# Fitting a nanobody to a bacterial plasmid stabilization protein

How can a binder cover hydrophobic side chains when charged ones lie right beside them? This site on a bacterial plasmid stabilization protein is mostly helical, mixing aliphatic residues with aspartates and glutamates next to a short strand. Burying the first kind is generally favourable, while burying an acid without a partner is costly.

Target sequence: MTIKPVIQRDQAVRDVEHAIDYYLDEGAAQAASDLIDALQAAYRLIGQHPGIGSPRYGYELDIPGLRGRALGHFSYPVLYLERADHIDVLRVLHQRRDLPELLRNLDQD

Starting nanobody (VHH) sequence: QLQLVESGGGLVQAGGSMRLSCAASRNIEFKEMGWHRQAPGKQRELVAKIEGDSTYYADSVKGRFTISRDNTKNTVYLQMNSLKVEDTAVYYCAARLYVIGRTYWGQGTQVTVSS

Predicted complex (target, then binder):
């Protein structure tokens, strides 16, 4: 059993920062802290079991191998690809965003 | 916008004491907070850090500096005792959330130790 390190792309880091700022701007500091904990738990689980995310995101967006993992009650799926030696986290997006437009740059790996 | 704000720097005589403070601009708990310093013409170096209950100090400051944290206010402190001229530097607060792979930095505060 191999546990793969999880590596975030720059845009995924910015996505997480924007999500944190959203909750803080709403006065929901506990929700921001809970989101951080949920992300850390999701990253660990994905590193242990890379196939746990839904492949539907890959099919819907025509990105082979792309999977998405929900963060419990948060509306922010983690979108990732499994690489030979790591998990490549591309985006952490709010579900209401236009995923095809936001993810088109992922073809440039 | 998540920012770190330092305070407490200034001029102090050798052998004296000074306390630096750094507070986050937002009500969020960082996993790690710490202090770095940069003297003129030198690279920025880690001085002290705190992660949960664990603390770490550079050899040059062990026994003289103490880091502590007020988790309820997202504030970290550096108590500097027995100051030496060699401690003169700009001191920077640093913090990490870990899920975000970047370090958040303050603007720095000048500490000048005169003989």

Residues are numbered sequentially along each chain, not by an antibody scheme. Every substitution is in the binder and is made on the current lead, the best design so far. All structures and changes in binding are computed predictions rather than measurements.

## 1. p.Lys31Asp

If the starting design acquires p.Lys31Asp in CDR1, which way does predicted binding move?

Result: Downward, most likely. Binder Lys31 forms a salt bridge with target Asp37, whereas the variant cannot be placed reliably. An acid probably sits poorly beside this acidic surface. The start remains the lead.

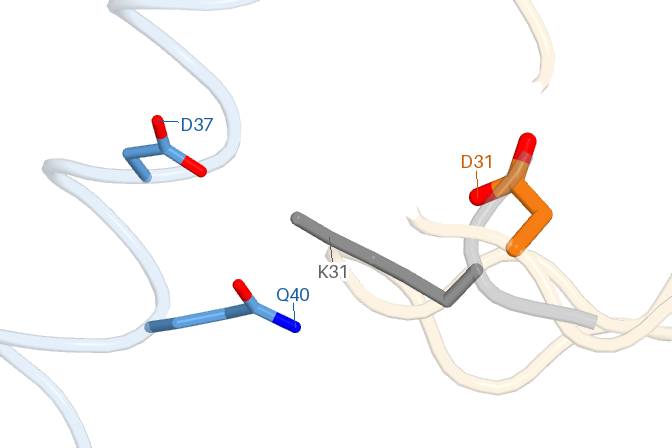
p.Lys31Asp is laid onto the earlier pose near target Asp37 and Gln40, with the old side chain gray, the new one orange and target residues blue. In every panel, a dashed line is a polar contact in that particular model; a bond that most other predictions lack is treated as absent in the text.

## 2. p.Arg26Gln and p.Lys31Gln

Does the CDR1 pair p.Arg26Gln and p.Lys31Gln belong under stronger, weaker or unchanged predicted binding?

Result: Weaker. In the lead, binder Arg26 pairs with target Asp21 and Asp25 and rests against Leu24, while binder Lys31 pairs with target Asp37. The variant's position is uncertain. Removing two positive charges plausibly reduces attraction, though their separate effects are unknown.

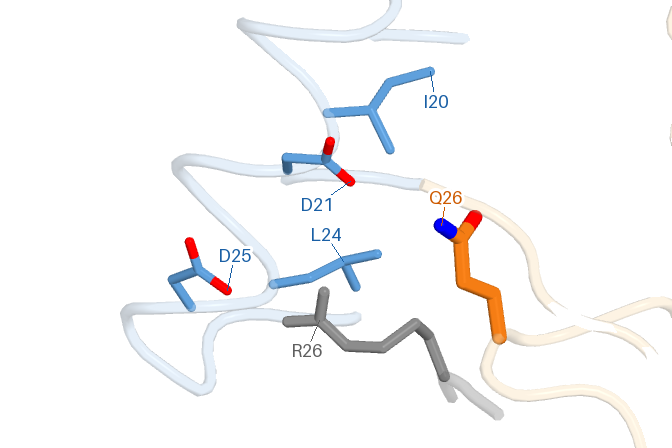
p.Arg26Gln is laid onto the earlier pose beside target Ile20, Asp21, Leu24 and Asp25.

## 3. p.Tyr98Asp

Is p.Tyr98Asp, in CDR3, worth synthesizing for tighter binding?

Result: Likely yes; predicted binding improves, and this becomes the current lead. Both side chains only graze target Gln40, so local contacts do not explain the gain. The pose shifts: binder Asn27 meets target Leu24, and binder Phe30 meets target Ser33 and Ile36. Meanwhile, binder Arg26, Ile28 and Arg102 lose their respective contacts with target Leu24, Ile36 and Glu17.

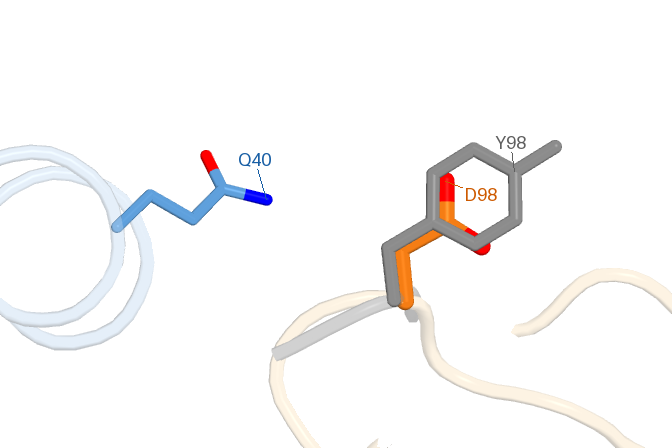
p.Tyr98Asp is shown beside target Gln40.

## 4. p.Ile100Asn

Does p.Ile100Asn, in CDR3, reduce predicted binding?

Result: Yes, sharply. Binder Ile100 lies against target Val13, Val16 and Glu17 and makes a backbone hydrogen bond to Gln8. No dependable pose emerges with asparagine. It is similar in size but polar, which suggests that this spot needs a hydrophobic side chain.

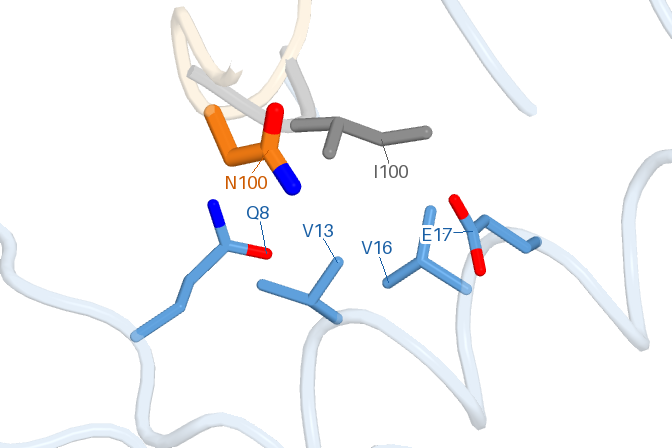
p.Ile100Asn is laid onto the earlier pose among target Gln8, Val13, Val16 and Glu17.

## 5. p.Arg26Leu and p.Arg102Lys

Do p.Arg26Leu in CDR1 and p.Arg102Lys in CDR3 together favour or disfavour modelled binding?

Result: They strongly disfavour it. Binder Arg26 forms a salt bridge with target Asp21; binder Arg102 forms one with target Asp10 and touches Val13. The variant has no clear placement. Leucine removes a charge, while lysine keeps one but offers fewer hydrogen bonds. Either could be responsible.

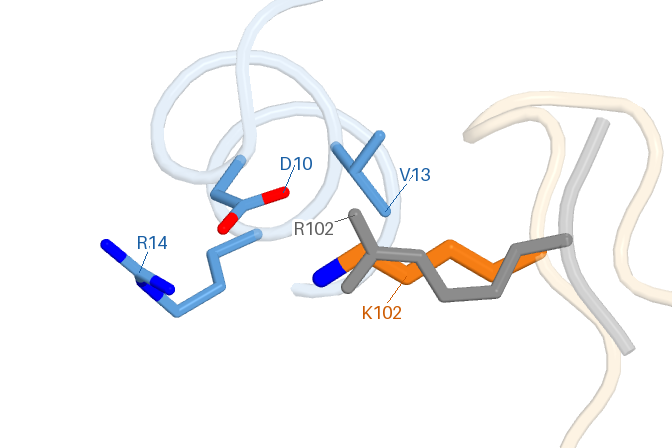
p.Arg102Lys is laid onto the earlier pose near target Asp10, Val13 and Arg14.

## 6. p.Phe30Tyr

Is p.Phe30Tyr, in CDR1, expected to make the binder less effective?

Result: Yes, less effective. Binder Phe30 contacts target Leu24, Ser33 and Ile36, and tyrosine keeps only the latter two. Accommodating the added hydroxyl may draw the ring away from the leucine.

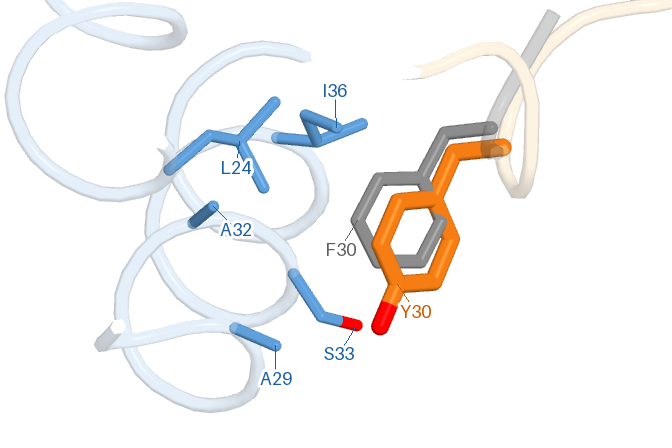
p.Phe30Tyr is shown among target Leu24, Ala29, Ala32, Ser33 and Ile36.

## 7. p.Val99Ile

If the current lead acquires p.Val99Ile in CDR3, where does predicted binding go?

Result: Probably nowhere; it stays about flat. Both residues make a backbone hydrogen bond to target Gln8 and nestle against Leu39, Gln40 and Tyr43. The extra carbon seems tolerated without adding anything, and the lead keeps valine.

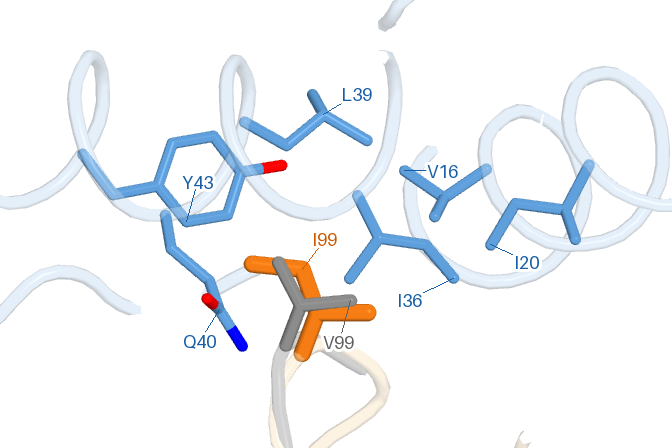
p.Val99Ile is shown with target residues including Ile36, Leu39, Gln40 and Tyr43.

## 8. p.Asn27Arg and p.Phe30Thr

Is the design with p.Asn27Arg and p.Phe30Thr in CDR1 predicted to be a stronger, weaker or unchanged binder?

Result: Stronger, and both substitutions carry forward. Binder Arg27 keeps asparagine's contact with target Leu24, reaches Asp21 and forms a salt bridge with Asp25. Binder Thr30 still touches target Leu24 and Ile36 but trades Ser33 for Ile20.

Elsewhere, target Glu17 gains a contact with binder Arg26 and a salt bridge with binder Lys31, losing its hydrogen bond to binder Tyr104. Binder Glu29 now meets target Leu24. The new charge pairs may help, but neither substitution is tested alone.

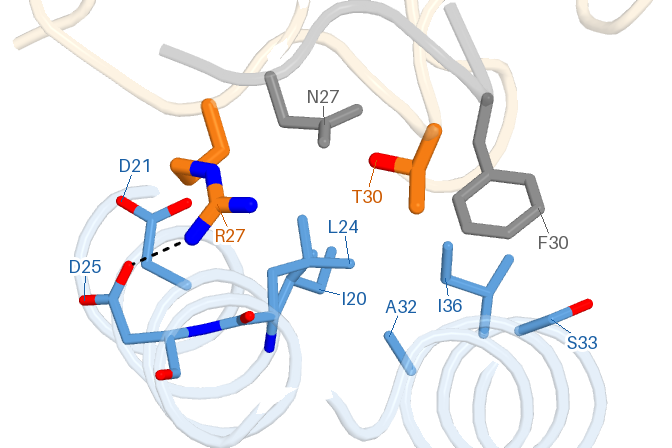
p.Asn27Arg and p.Phe30Thr are shown with target residues including Ile20, Asp21, Leu24, Asp25 and Ile36.

## 9. p.Lys31Tyr

If tighter binding is the goal, does p.Lys31Tyr in CDR1 merit synthesis?

Result: Likely yes; it is predicted to bind better and becomes the current lead. Lysine's salt bridge with target Glu17 gives way to a glancing contact, and binder Tyr104 regains its hydrogen bond to that glutamate. Binder Thr30 loses target Leu24, and binder Ile100 loses target Val16 and Glu17. The restored bond may contribute, but these contacts do not clearly explain the gain.

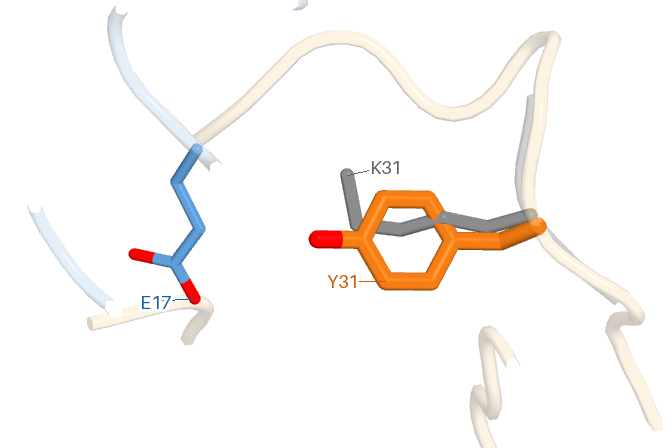
p.Lys31Tyr is shown beside target Glu17.

## 10. p.Ile100Val and p.Tyr104Asn

Do p.Ile100Val and p.Tyr104Asn, both in CDR3, reduce computed binding?

Result: Yes, greatly. Binder Val100 keeps target Val13 and adds Val16 but lacks isoleucine's backbone hydrogen bond to Gln8. Binder Asn104 finds no lasting partner where tyrosine bonds to target Glu17, and binder Leu97 leaves target Ile36. The two missing hydrogen bonds may explain the drop, in unknown shares.

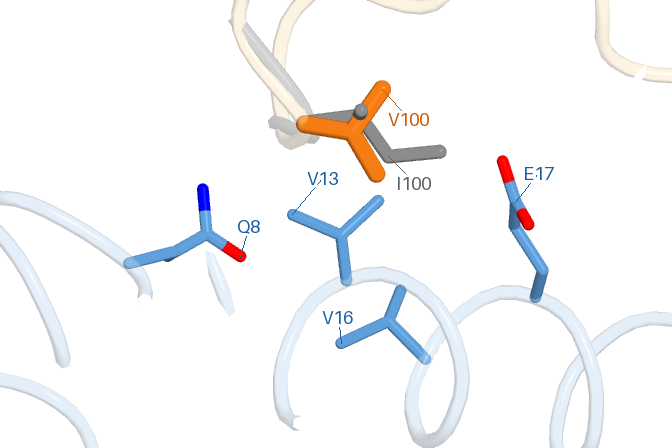
p.Ile100Val is shown among target Gln8, Val13, Val16 and Glu17.

## 11. p.Ile100Leu

Does p.Ile100Leu make the binder less effective in the prediction?

Result: No; it is about equally effective. Leucine preserves this CDR3 position's backbone hydrogen bond to target Gln8 and its contact with Val13, and adds Val16. A hydrophobic side chain of the same size apparently serves despite different branching. The lead keeps isoleucine.

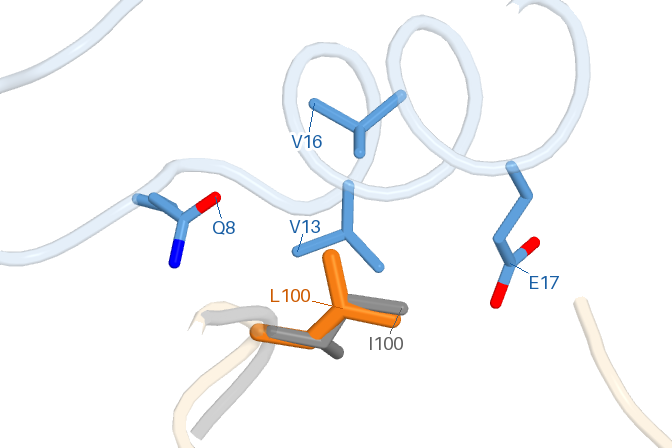
p.Ile100Leu is shown among target Gln8, Val13, Val16 and Glu17.

## 12. p.Arg27Phe

Suppose the current lead acquires p.Arg27Phe in CDR1: which way does modelled binding move?

Result: Steeply downward, most likely. Binder Arg27 lies along target Leu24 and pairs with Asp25. The phenylalanine design cannot be positioned with confidence. A ring could cover the leucine but cannot form the salt bridge, a plausible reason for the loss.

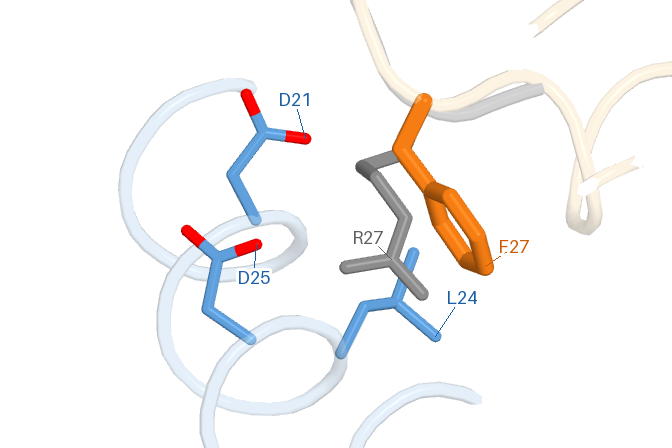
p.Arg27Phe is laid onto the earlier pose beside target Asp21, Leu24 and Asp25.

## 13. p.Arg27Val

Which predicted category fits p.Arg27Val: stronger binder, weaker binder or no change?

Result: A much weaker binder. No reliable arrangement replaces arginine's contacts with target Leu24 and Asp25. Since small and large hydrophobic residues both fare badly, lost charge and reach seem a likelier cause than crowding.

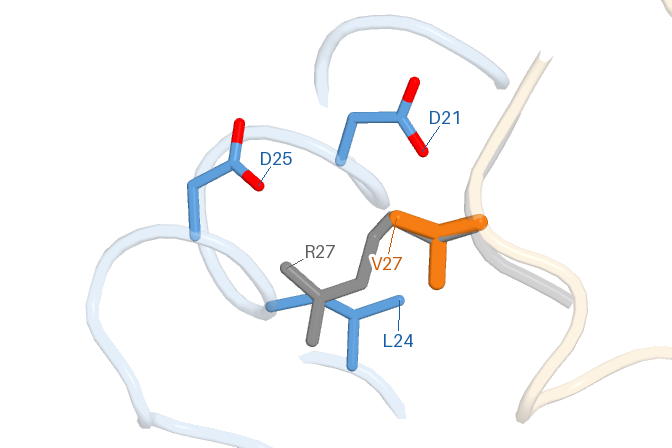
p.Arg27Val is laid onto the earlier pose beside target Asp21, Leu24 and Asp25.

## 14. p.Arg27Ile and p.Glu29Trp

Is the CDR1 pair p.Arg27Ile and p.Glu29Trp worth making for tighter binding?

Result: No; it is predicted to bind far worse. Binder Ile27 retains target Leu24 but loses the Asp25 salt bridge. Binder residue 29 leaves target Leu24 for target Ala29, Gln30 and Ser33.

The pose shifts, separating binder Arg26 from target Glu17 and breaking the backbone hydrogen bond between binder Ile100 and target Gln8. Binder Arg102 switches its salt bridge from target Asp10 to Glu17. Tryptophan's new contacts apparently cannot offset the combined disruption.

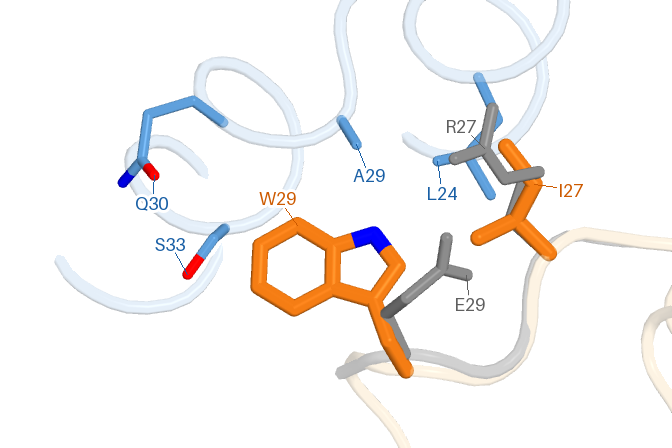
p.Arg27Ile and p.Glu29Trp appear near target Leu24, Ala29, Gln30 and Ser33, with the old binder laid onto the new pose.

## 15. p.Arg27Asn and p.Val99Pro

Do p.Arg27Asn in CDR1 and p.Val99Pro in CDR3 lower predicted binding?

Result: Yes, severely. In the lead, binder Arg27 engages target Leu24 and Asp25, while binder Val99 bonds through the backbone to target Gln8 and contacts Ile36, Leu39, Gln40 and Tyr43. With both loops altered, the pose is unresolved and the loss cannot be assigned to either.

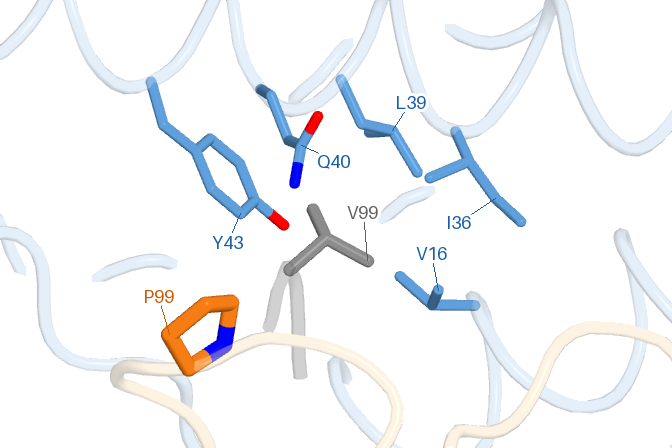
p.Val99Pro from this pair is laid onto the earlier pose among target Val16, Ile36, Leu39, Gln40 and Tyr43.

## 16. p.Val99Pro

Does p.Val99Pro alone favour or disfavour computed binding?

Result: It heavily disfavours it. Proline lacks an amide hydrogen and restricts the backbone, so it may disrupt valine's bond to target Gln8 and the neighbouring hydrophobic fit, though no trustworthy pose confirms this. It could suffice to explain design 15, without showing that the asparagine there is harmless.

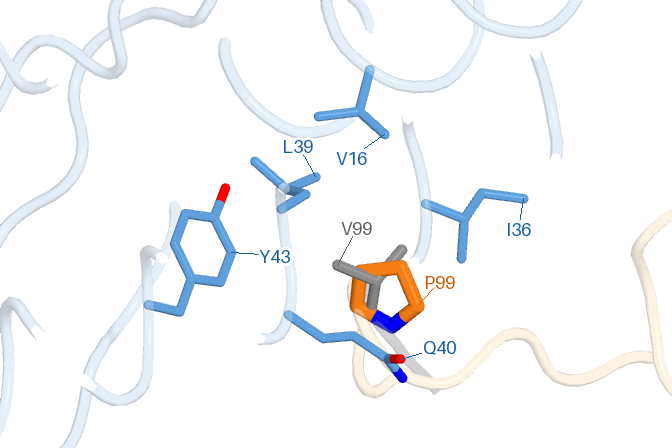
p.Val99Pro is laid onto the earlier pose among target Val16, Ile36, Leu39, Gln40 and Tyr43.

## 17. p.Glu29Asp and p.Thr30Phe

Are p.Glu29Asp and p.Thr30Phe, in CDR1, expected to render the binder less effective?

Result: No, more effective, and this becomes the current lead. Binder Asp29 keeps glutamate's contact with target Leu24. Where binder Thr30 touches only target Ile36, phenylalanine spans Leu24, Ala32, Ser33 and Ile36, although binder Leu97 loses target Ile36. Broader hydrophobic coverage is a plausible explanation, but the shorter acid may also contribute.

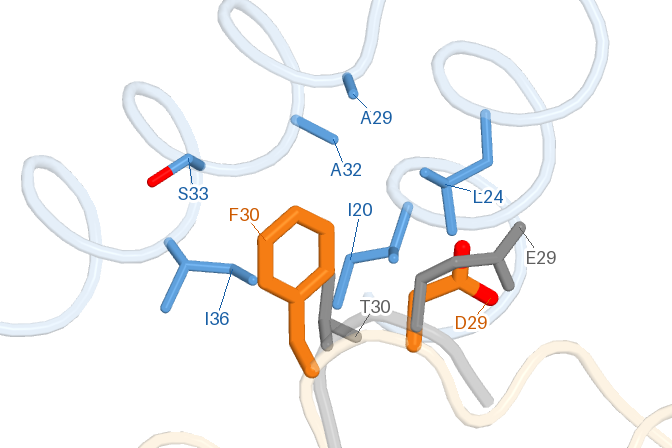
p.Glu29Asp and p.Thr30Phe are shown with target residues including Leu24, Ala32, Ser33 and Ile36.

## 18. p.Arg27Tyr and p.Leu97Tyr

If the current lead takes on p.Arg27Tyr in CDR1 and p.Leu97Tyr in CDR3, where does predicted binding head?

Result: Far downward, most likely. Binder Arg27 contacts target Asp21 and Leu24 and pairs with Asp25, whereas binder Leu97 only brushes target Ile20 and Ile36. The variant yields no convincing pose. A lost salt bridge would fit the other replacements of this arginine, but added bulk in CDR3 may also matter.

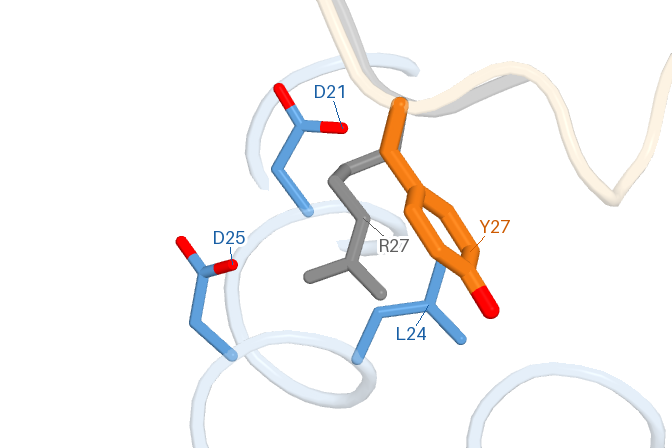
p.Arg27Tyr is laid onto the earlier pose beside target Asp21, Leu24 and Asp25.

## What this target wants from a binder

Design 17 ranks best overall, with a confidently modelled interface and far better predicted binding than the start. It carries p.Asn27Arg, p.Glu29Asp, p.Lys31Tyr and p.Tyr98Asp, with binder position 30 back at phenylalanine.

Final sequence: QLQLVESGGGLVQAGGSMRLSCAASRRIDFYEMGWHRQAPGKQRELVAKIEGDSTYYADSVKGRFTISRDNTKNTVYLQMNSLKVEDTAVYYCAARLDVIGRTYWGQGTQVTVSS

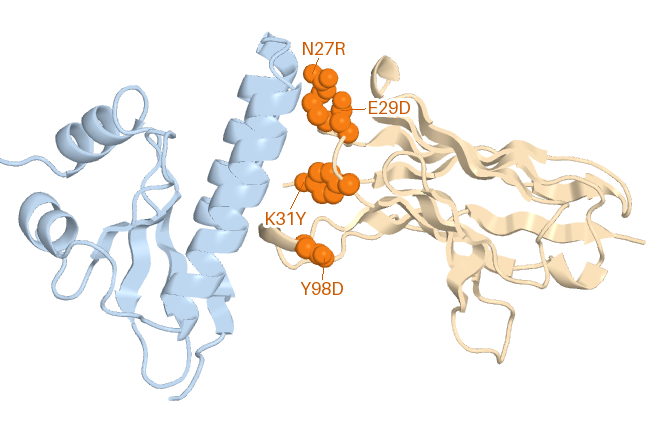
The final complex shows the target in pale blue and the binder in pale orange, with side chains that differ from the start as orange spheres.

The predictions favour arginines facing the target's acids. Binder Arg27, paired with target Asp25, has the clearest support. Binder Arg26 pairs with target Glu17 and Asp21, binder Arg102 pairs with target Asp10, and binder Tyr104 hydrogen-bonds to target Glu17, although these three are altered only in double substitutions. The binder's framework Gln1 and Leu2, never varied, add hydrogen bonds to target Asp10 and Glu17, respectively.

They also favour aliphatic residues in CDR3 that preserve the backbone hydrogen bonds to target Gln8. That means valine or isoleucine at binder position 99, against target Leu39, Gln40 and Tyr43, and isoleucine or leucine at binder position 100, against target Val13. In CDR1, phenylalanine at position 30 suits the patch between target Leu24 and Ile36. Binder Tyr31 and Asp98 are preferred despite scant contact, for reasons that remain unclear.

On the binder, the predictions argue against trading Arg27 for a hydrophobic residue, and against tyrosine at 30, aspartate at 31, proline at 99 and asparagine at 100.